Designing a minibinder against a Qipengyuania CAP domain-containing protein

The target was a CAP domain-containing protein from Qipengyuania, possibly a single domain of it.

Target sequence: MSDRQASHILALHNREREALGLPKLKWNRALEREAKQWGHELASMGRLQHADNAVRNGTGENLWMGTAGQWPVETMVNMFIDEKRHYRHGNFPEISRTGRWADVAHYTQVIWRDTQEVGCSVVNDHGWDVLVCRYWPAGNVWGRKAY

Starting minibinder sequence: SLAPLYKILDRVDKFLDNYDESKIEELKDFIVKQLKKAGIDEKKIEKAVKEVVKILLKGHEKGKEANVIFQLIKQVIFLAAGRPVTMAPSNEKQ

Predicted complex (target, then binder):
Amino acid sequence: MSDRQASHILALHNREREALGLPKLKWNRALEREAKQWGHELASMGRLQHADNAVRNGTGENLWMGTAGQWPVETMVNMFIDEKRHYRHGNFPEISRTGRWADVAHYTQVIWRDTQEVGCSVVNDHGWDVLVCRYWPAGNVWGRKAY
Amino acid sequence: SLAPLYKILDRVDKFLDNYDESKIEELKDFIVKQLKKAGIDEKKIEKAVKEVVKILLKGHEKGKEANVIFQLIKQVIFLAAGRPVTMAPSNEKQ
């Protein structure tokens, strides 16, 4: 993934975090490489699936998939961030006005205060574009607030 | 319009609540009808329906929870319609 795309993805995360007074995330190249590997697996399968907890080793994960060549990376990341329209502040998983934590859980990972690092990759393979983002330490911890 | 896709999801949900393998052909015909209404081309419809049936049969055979089977089918239907999908994690343990 190009340095320009990496910087753009990072800037989208940090713009939202700064608006909330949260520390900026730093980019992690190892997380990026792991995200790339998983993204190719997902593209090969033609569907989304979270990597096993043992493989993720304490990292969080946001996933996006769509038809290859149809979507800019900004749209992909904004599909995580736009979940904020349903967000209510509180202890995870009681963080959605809809009553369903999954409706906002990509967003709460983006704004998770204790998360320090992010690494993402967009892969183009098997007719799909797949965005994988890995976060360390993992957010969305049950019983805790995002910030 | 996404209305045909949500009609498919409603019917799949009902099928999973009262699973009856003898009704799979009727379900397939309904899904085909709705994907055609959504303007999806015939090759994509055939591929999607084949995958949906595979998920239903294999998921039931392996005793997968209805919710898991439903989410897999939802991805297939929405991707076939050219819609992107996301998947949120659960981190019940730190």

All structures and outcomes here were computed rather than measured, with each mutation's effect inferred from a model's prediction of the interface.

The first trial combined P84I, A88L and E92K, and ranked far worse than the starting design. The binder's P84 had rested against the target's W64, W71 and M79, while A88, in the binder's strand, had hydrogen-bonded through its backbone to the target's H50 and H106. Binder E92 had touched target W142. The model could not place the variant reliably, so crowding by the larger leucine was only one possible explanation.

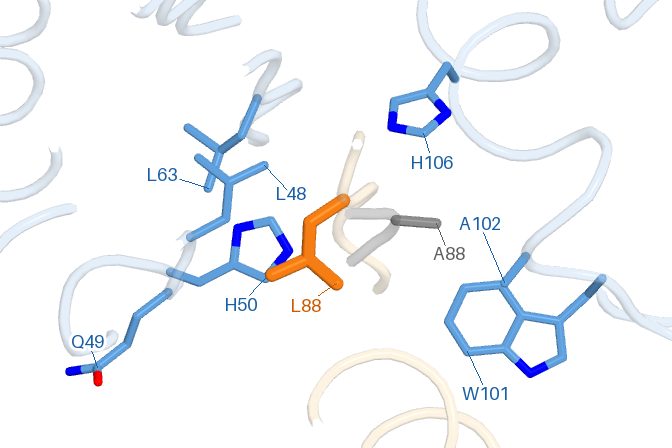
A88L near target H50, A102 and H106, with the old side chain gray, the new one orange and target residues blue. In every panel, a dashed line is a polar contact in that particular model; only those that persist from model to model count as bonds in the text.

Q75Y with P84S also made the starting design far less likely to bind, by the model. Q75, on the binder's fourth helix, had lain against target L48 and hydrogen-bonded to its backbone. No dependable pose emerged. Tyrosine may have been too bulky there, or serine a poor substitute for proline's rigid, nonpolar ring.

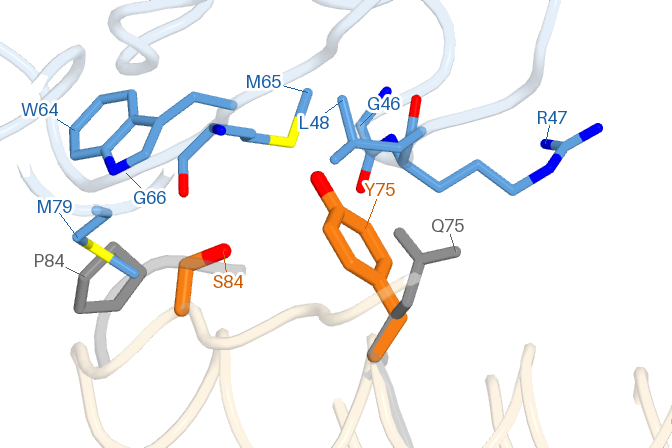
P84S and Q75Y laid onto the earlier pose, near target L48, W64 and M79.

The pair L79F and M87E ranked worse. Binder F79 touched target M65 and W128, just as leucine had. In the binder's strand, E87 stayed against target L48 and H50 and gained a backbone hydrogen bond to L63, but the backbone bond to H50 disappeared. Putting a charge beside the target's leucines may have been costly.

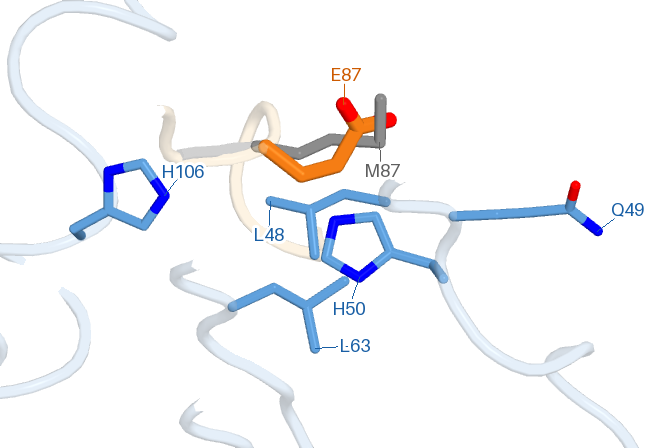
M87E among target L48, H50, L63 and H106.

L72R, Q75V and E92G together left the ranking about the same, and the starting design remained the working design. Binder position 72 had no steady contact either way. Valine at 75 still touched target L48 but could not hydrogen-bond to it, and glycine at 92 gave up target W142. Neither lost interaction seemed essential at this stage.

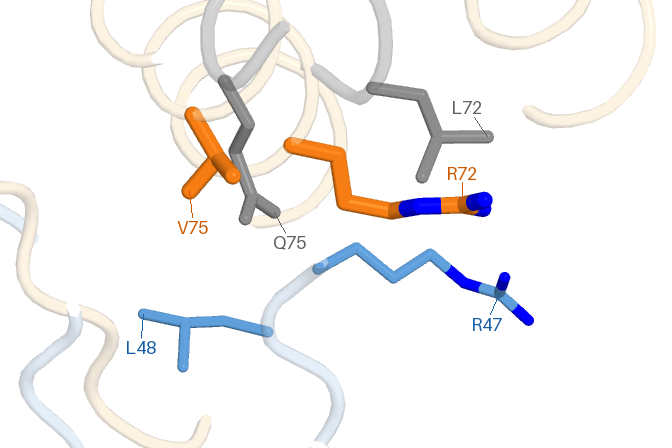
Q75V and L72R beside target R47 and L48.

Next came Q75R, T86N and E92L, which were predicted to weaken binding greatly and left the pose uncertain. The binder's T86 had nestled among target W64, M79, F80 and H106. Asparagine lacks threonine's methyl group and strand-favoring branch, so it may have suited this largely nonpolar site poorly, although the long arginine at 75 was another suspect.

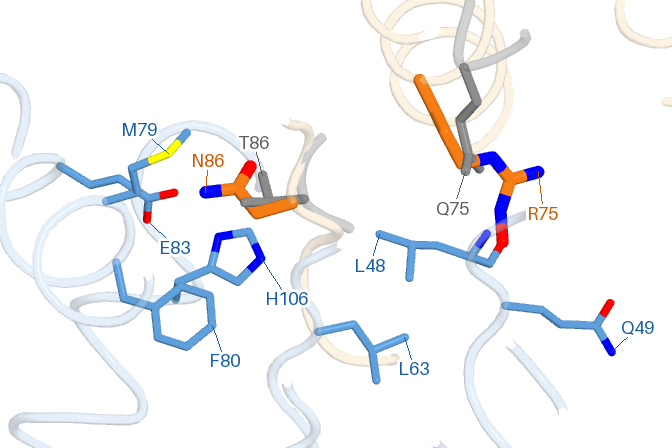
T86N and Q75R near target L48, M79, F80 and H106.

With Q75F and N91D, the design ranked far worse. Binder N91, in the loop after the strand, had hydrogen-bonded to the backbone of target G139. Aspartate cannot donate such a bond, and phenylalanine again added bulk at 75. Without a trustworthy structure, the two effects could not be separated.

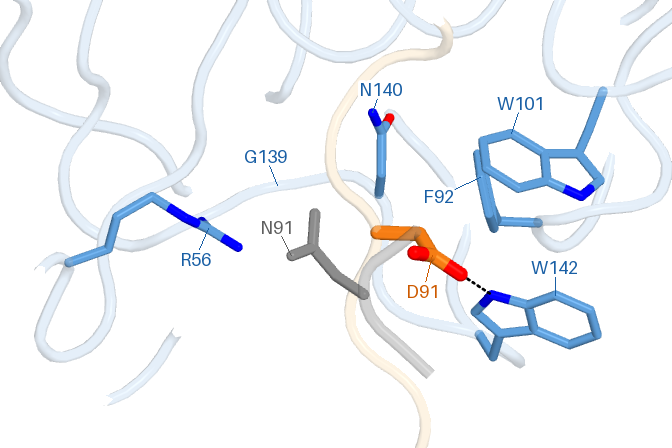
N91D near target G139, N140 and W142.

Y19W, P89S and N91T made the binder more likely to bind, by the model, and all three entered the working design. Binder position 19 had no steady contact before or after. P89 had leaned on target H50 and E61, whereas serine hydrogen-bonded to the E61 backbone and to N62 and N140. Binder T91 traded the G139 bond for one to target W142 and touched F92, W101 and N140. Serine offers a hydroxyl and a backbone NH that proline lacks, which plausibly helped, though no mutation was tested alone.

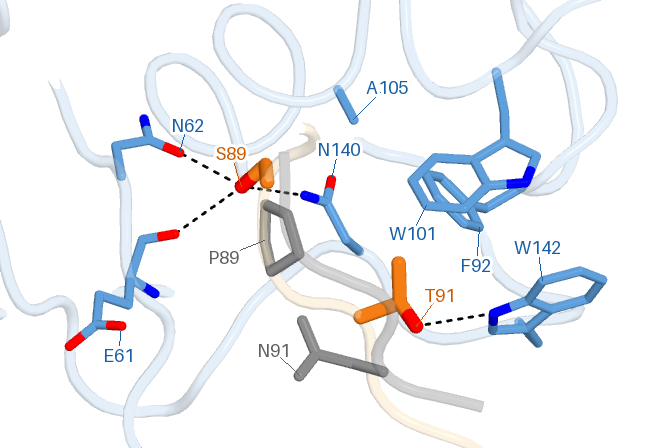
P89S and N91T among target E61, N62, N140 and W142.

Adding L72F and M87R was predicted to weaken binding. The binder's F72 made firmer contact with target R47 and reached Q49. However, R87 lost methionine's contacts with target Q49 and H50, while keeping L48 and L63. Both charges had now accompanied a decline at 87, suggesting that a neutral, hydrophobic side chain fitted better.

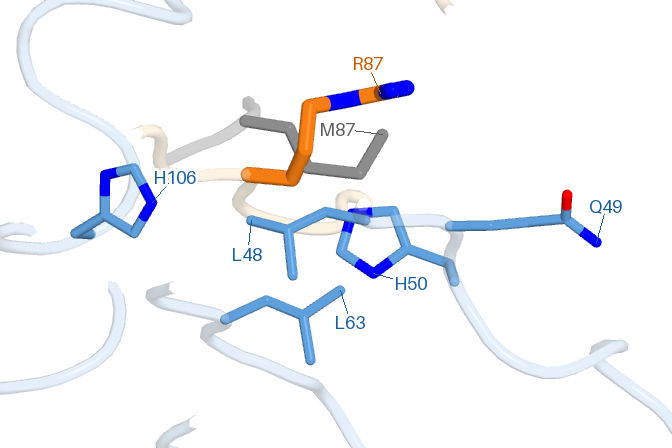
M87R beside target L48, Q49, H50 and L63.

A trial of P84K, S89I and K93R ranked far below the working design, with no reliable placement. Isoleucine removed the binder's hydroxyl near target E61, N62 and N140, and lysine put a charge where proline had met two target tryptophans. Either could have mattered. Binder K93 had only grazed the target.

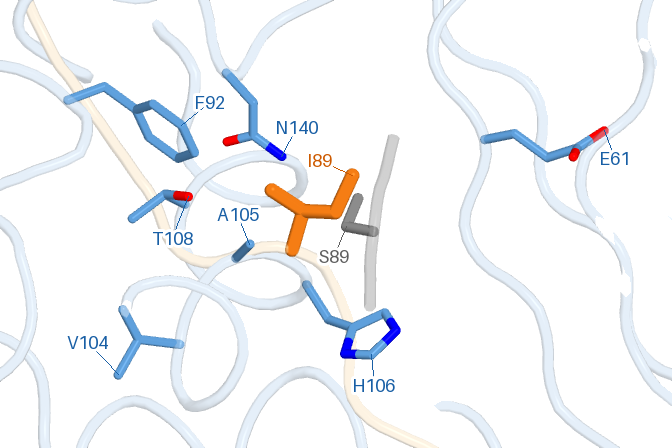
S89I laid onto the earlier pose, near target E61, H106 and N140.

The model judged T86F with T91S far less likely to bind and could not settle on a pose. Binder T86 had sat against target W64, where a phenyl ring may not have fitted. Serine at 91 kept a hydroxyl but dropped the methyl group, possibly loosening contact with target F92 and W101.

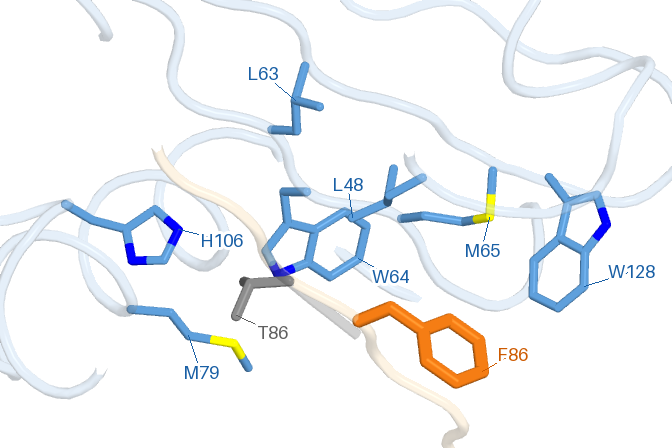
T86F near target W64, M79 and H106.

E65D and I73V, each a shortening by one carbon, ranked far better and were carried forward. Binder E65 had made no steady contact, but D65 hydrogen-bonded to target W101, while position 73 stayed out of contact. The pose shifted, so that D13 on the binder's first helix formed a salt bridge with target R100, and binder N67 met R100 and the W101 backbone. The gain probably reflected this added patch of interface, although the individual mutations' shares were unresolved.

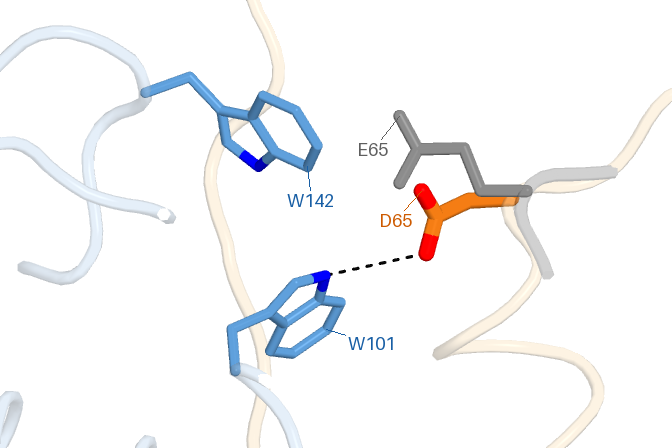
E65D near target W101 and W142, with the old binder laid onto the new pose.

Predicted binding weakened with R83K, P84D and A88I. Binder position 83 lost a faint contact with target W71, and D84 left the tryptophans to hydrogen-bond with target T67. Binder I88 took up target L48, H50 and L63, previously M87's partners, while binder V85 lost its backbone bond to target M65. The strand appeared to have slipped by one residue, perhaps because isoleucine needed more room than alanine's site offered.

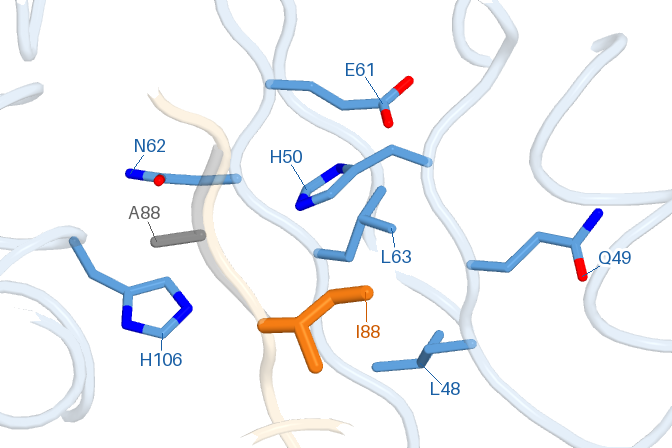
A88I among target L48, H50, L63 and H106.

N67G and L79M were predicted to strengthen binding, and both joined the working design. At the binder's fourth helix, glycine gave up asparagine's hydrogen bonds to the backbone of target W101 and A102. Methionine at 79 kept target W128 but lost R47. Meanwhile, binder F70 gained contact with target A102, and binder Q71 with W101. Removing a side chain may have let the helix settle closer, though the methionine could also have contributed.

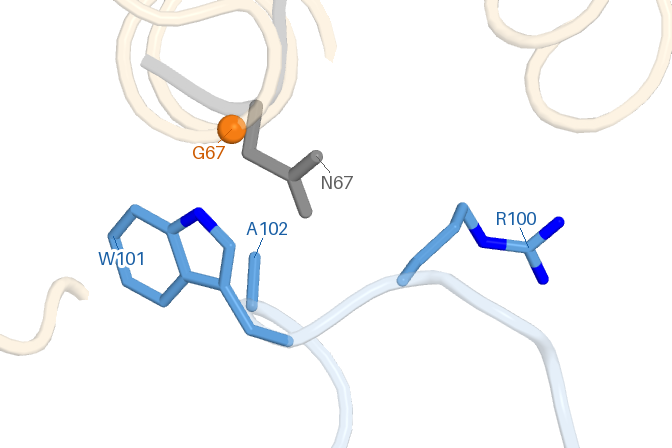
N67G beside target R100, W101 and A102.

The combination of D65P and Q75M ranked far worse. Proline lost the binder's hydrogen bond to target W101 and its contacts with W101 and W142. Methionine at 75 still touched target R47 and L48, without glutamine's hydrogen bond. Since valine had earlier shed that bond at no apparent cost, the loss at 65 seemed the likelier cause.

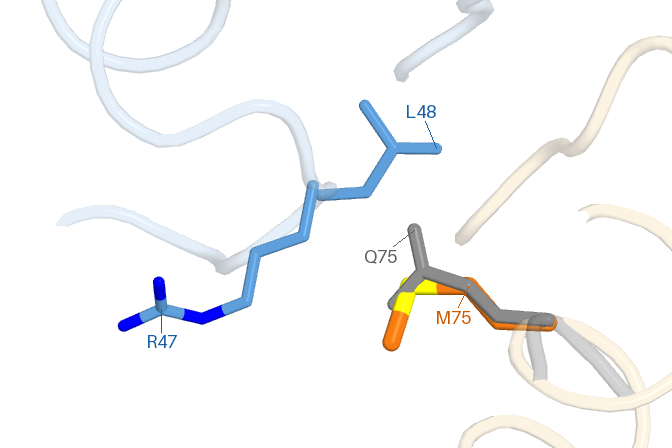
Q75M beside target R47 and L48.

G67W plus F70Y left the design far less likely to bind, by the model. Binder W67 touched target R100 and A102, but Y70 lost phenylalanine's contacts with those same residues. The binder's D13 salt bridge and D65 hydrogen bond also vanished. The tryptophan may have wedged the surfaces apart, displacing more than it added.

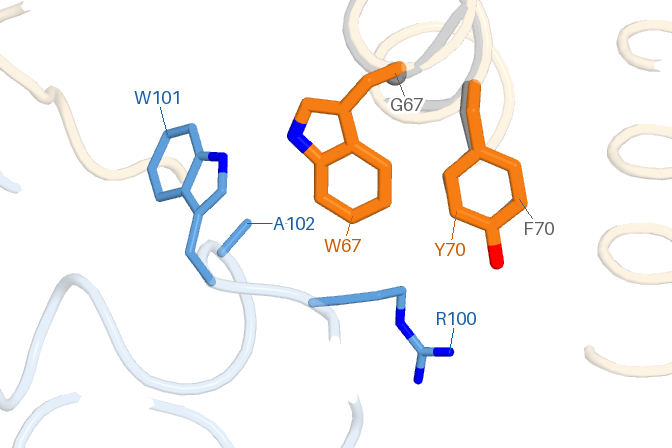
G67W and F70Y near target R100, W101 and A102, with the old binder laid onto the new pose.

For D65F with Q75R, the prediction was much weaker binding. Binder F65 left target W101 and W142 and merely brushed T98, while R75 lost target R47 and L48. The pose shifted and the binder's D13 parted from target R100, suggesting that the larger side chains had disturbed the whole arrangement.

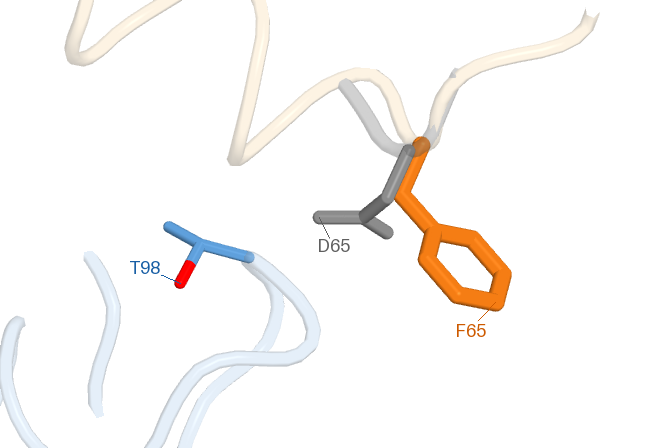
D65F near target T98, with the old binder laid onto the new pose.

D13E and K74R made no appreciable difference to the ranking and were not kept. Binder E13 preserved the salt bridge to target R100, so either acid appeared adequate. Binder R74 added a salt bridge to target D103 and a hydrogen bond to the A102 backbone. Lost contacts, binder D65 with target W101 and binder T86 with target F80, may have offset these gains.

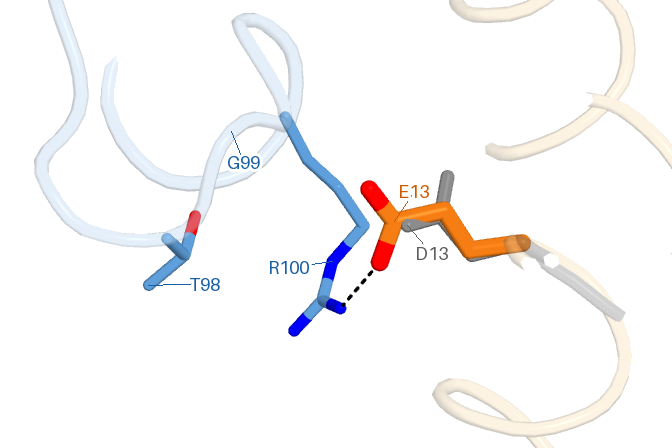
D13E near target T98, G99 and R100.

D65N, A88M and S89D together ranked far worse. Binder N65 kept the hydrogen bond to target W101 but lay less closely against it, and M88 reached target W101 and A102. Binder D89 exchanged serine's side-chain bond to the target E61 backbone for a salt bridge with R56. The binder's V68, F70 and Q71 lost contacts with target W101 or A102, so methionine may have crowded the helix away.

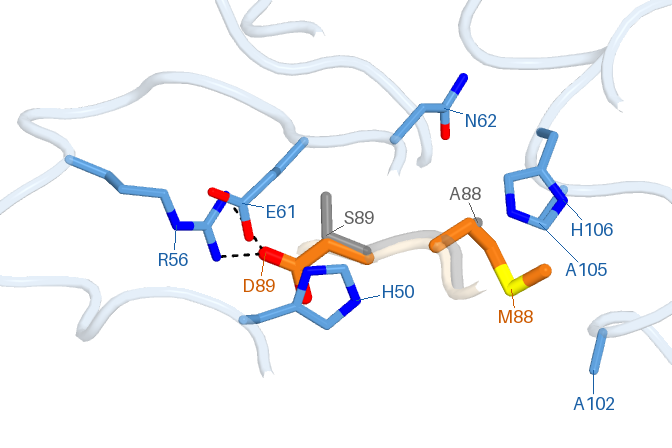
A88M and S89D near target H50, R56, E61 and A102.

The best design overall carried Y19W, E65D, N67G, I73V, L79M, P89S and N91T. It ranked far better than the start, and its interface was predicted with confidence.

Final minibinder sequence: SLAPLYKILDRVDKFLDNWDESKIEELKDFIVKQLKKAGIDEKKIEKAVKEVVKILLKGHEKGKDAGVIFQLVKQVIFMAAGRPVTMASSTEKQ

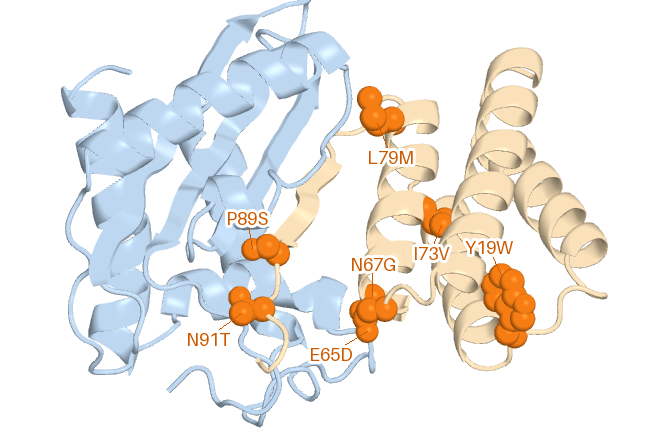
The final complex, with the target pale blue, the binder pale orange and side chains that differ from the start as orange spheres.

The predictions favored a binder strand that hydrogen-bonded to target M65, L63, E61, H50 and H106, largely through its backbone. Along this stretch of the binder, they favored proline at 84 against the target's tryptophans, compact threonine at 86, hydrophobic methionine at 87, small alanine at 88, and serine at 89, followed by threonine at 91 near target N140 and W142.

They also favored a second patch around target R100, W101 and A102, served by an acid at binder position 13, aspartate at 65, glycine at 67 and phenylalanine at 70. Elsewhere on the binder, glutamine suited 75 beside target L48, with valine tolerated early on, and methionine at 79 met target W128. Because mutations came in groups, these preferences remained inferences. The changes to avoid, by the model, were replacing P84, D65 or S89, putting a charge at 87, and adding bulk at 67, 75, 86 or 88.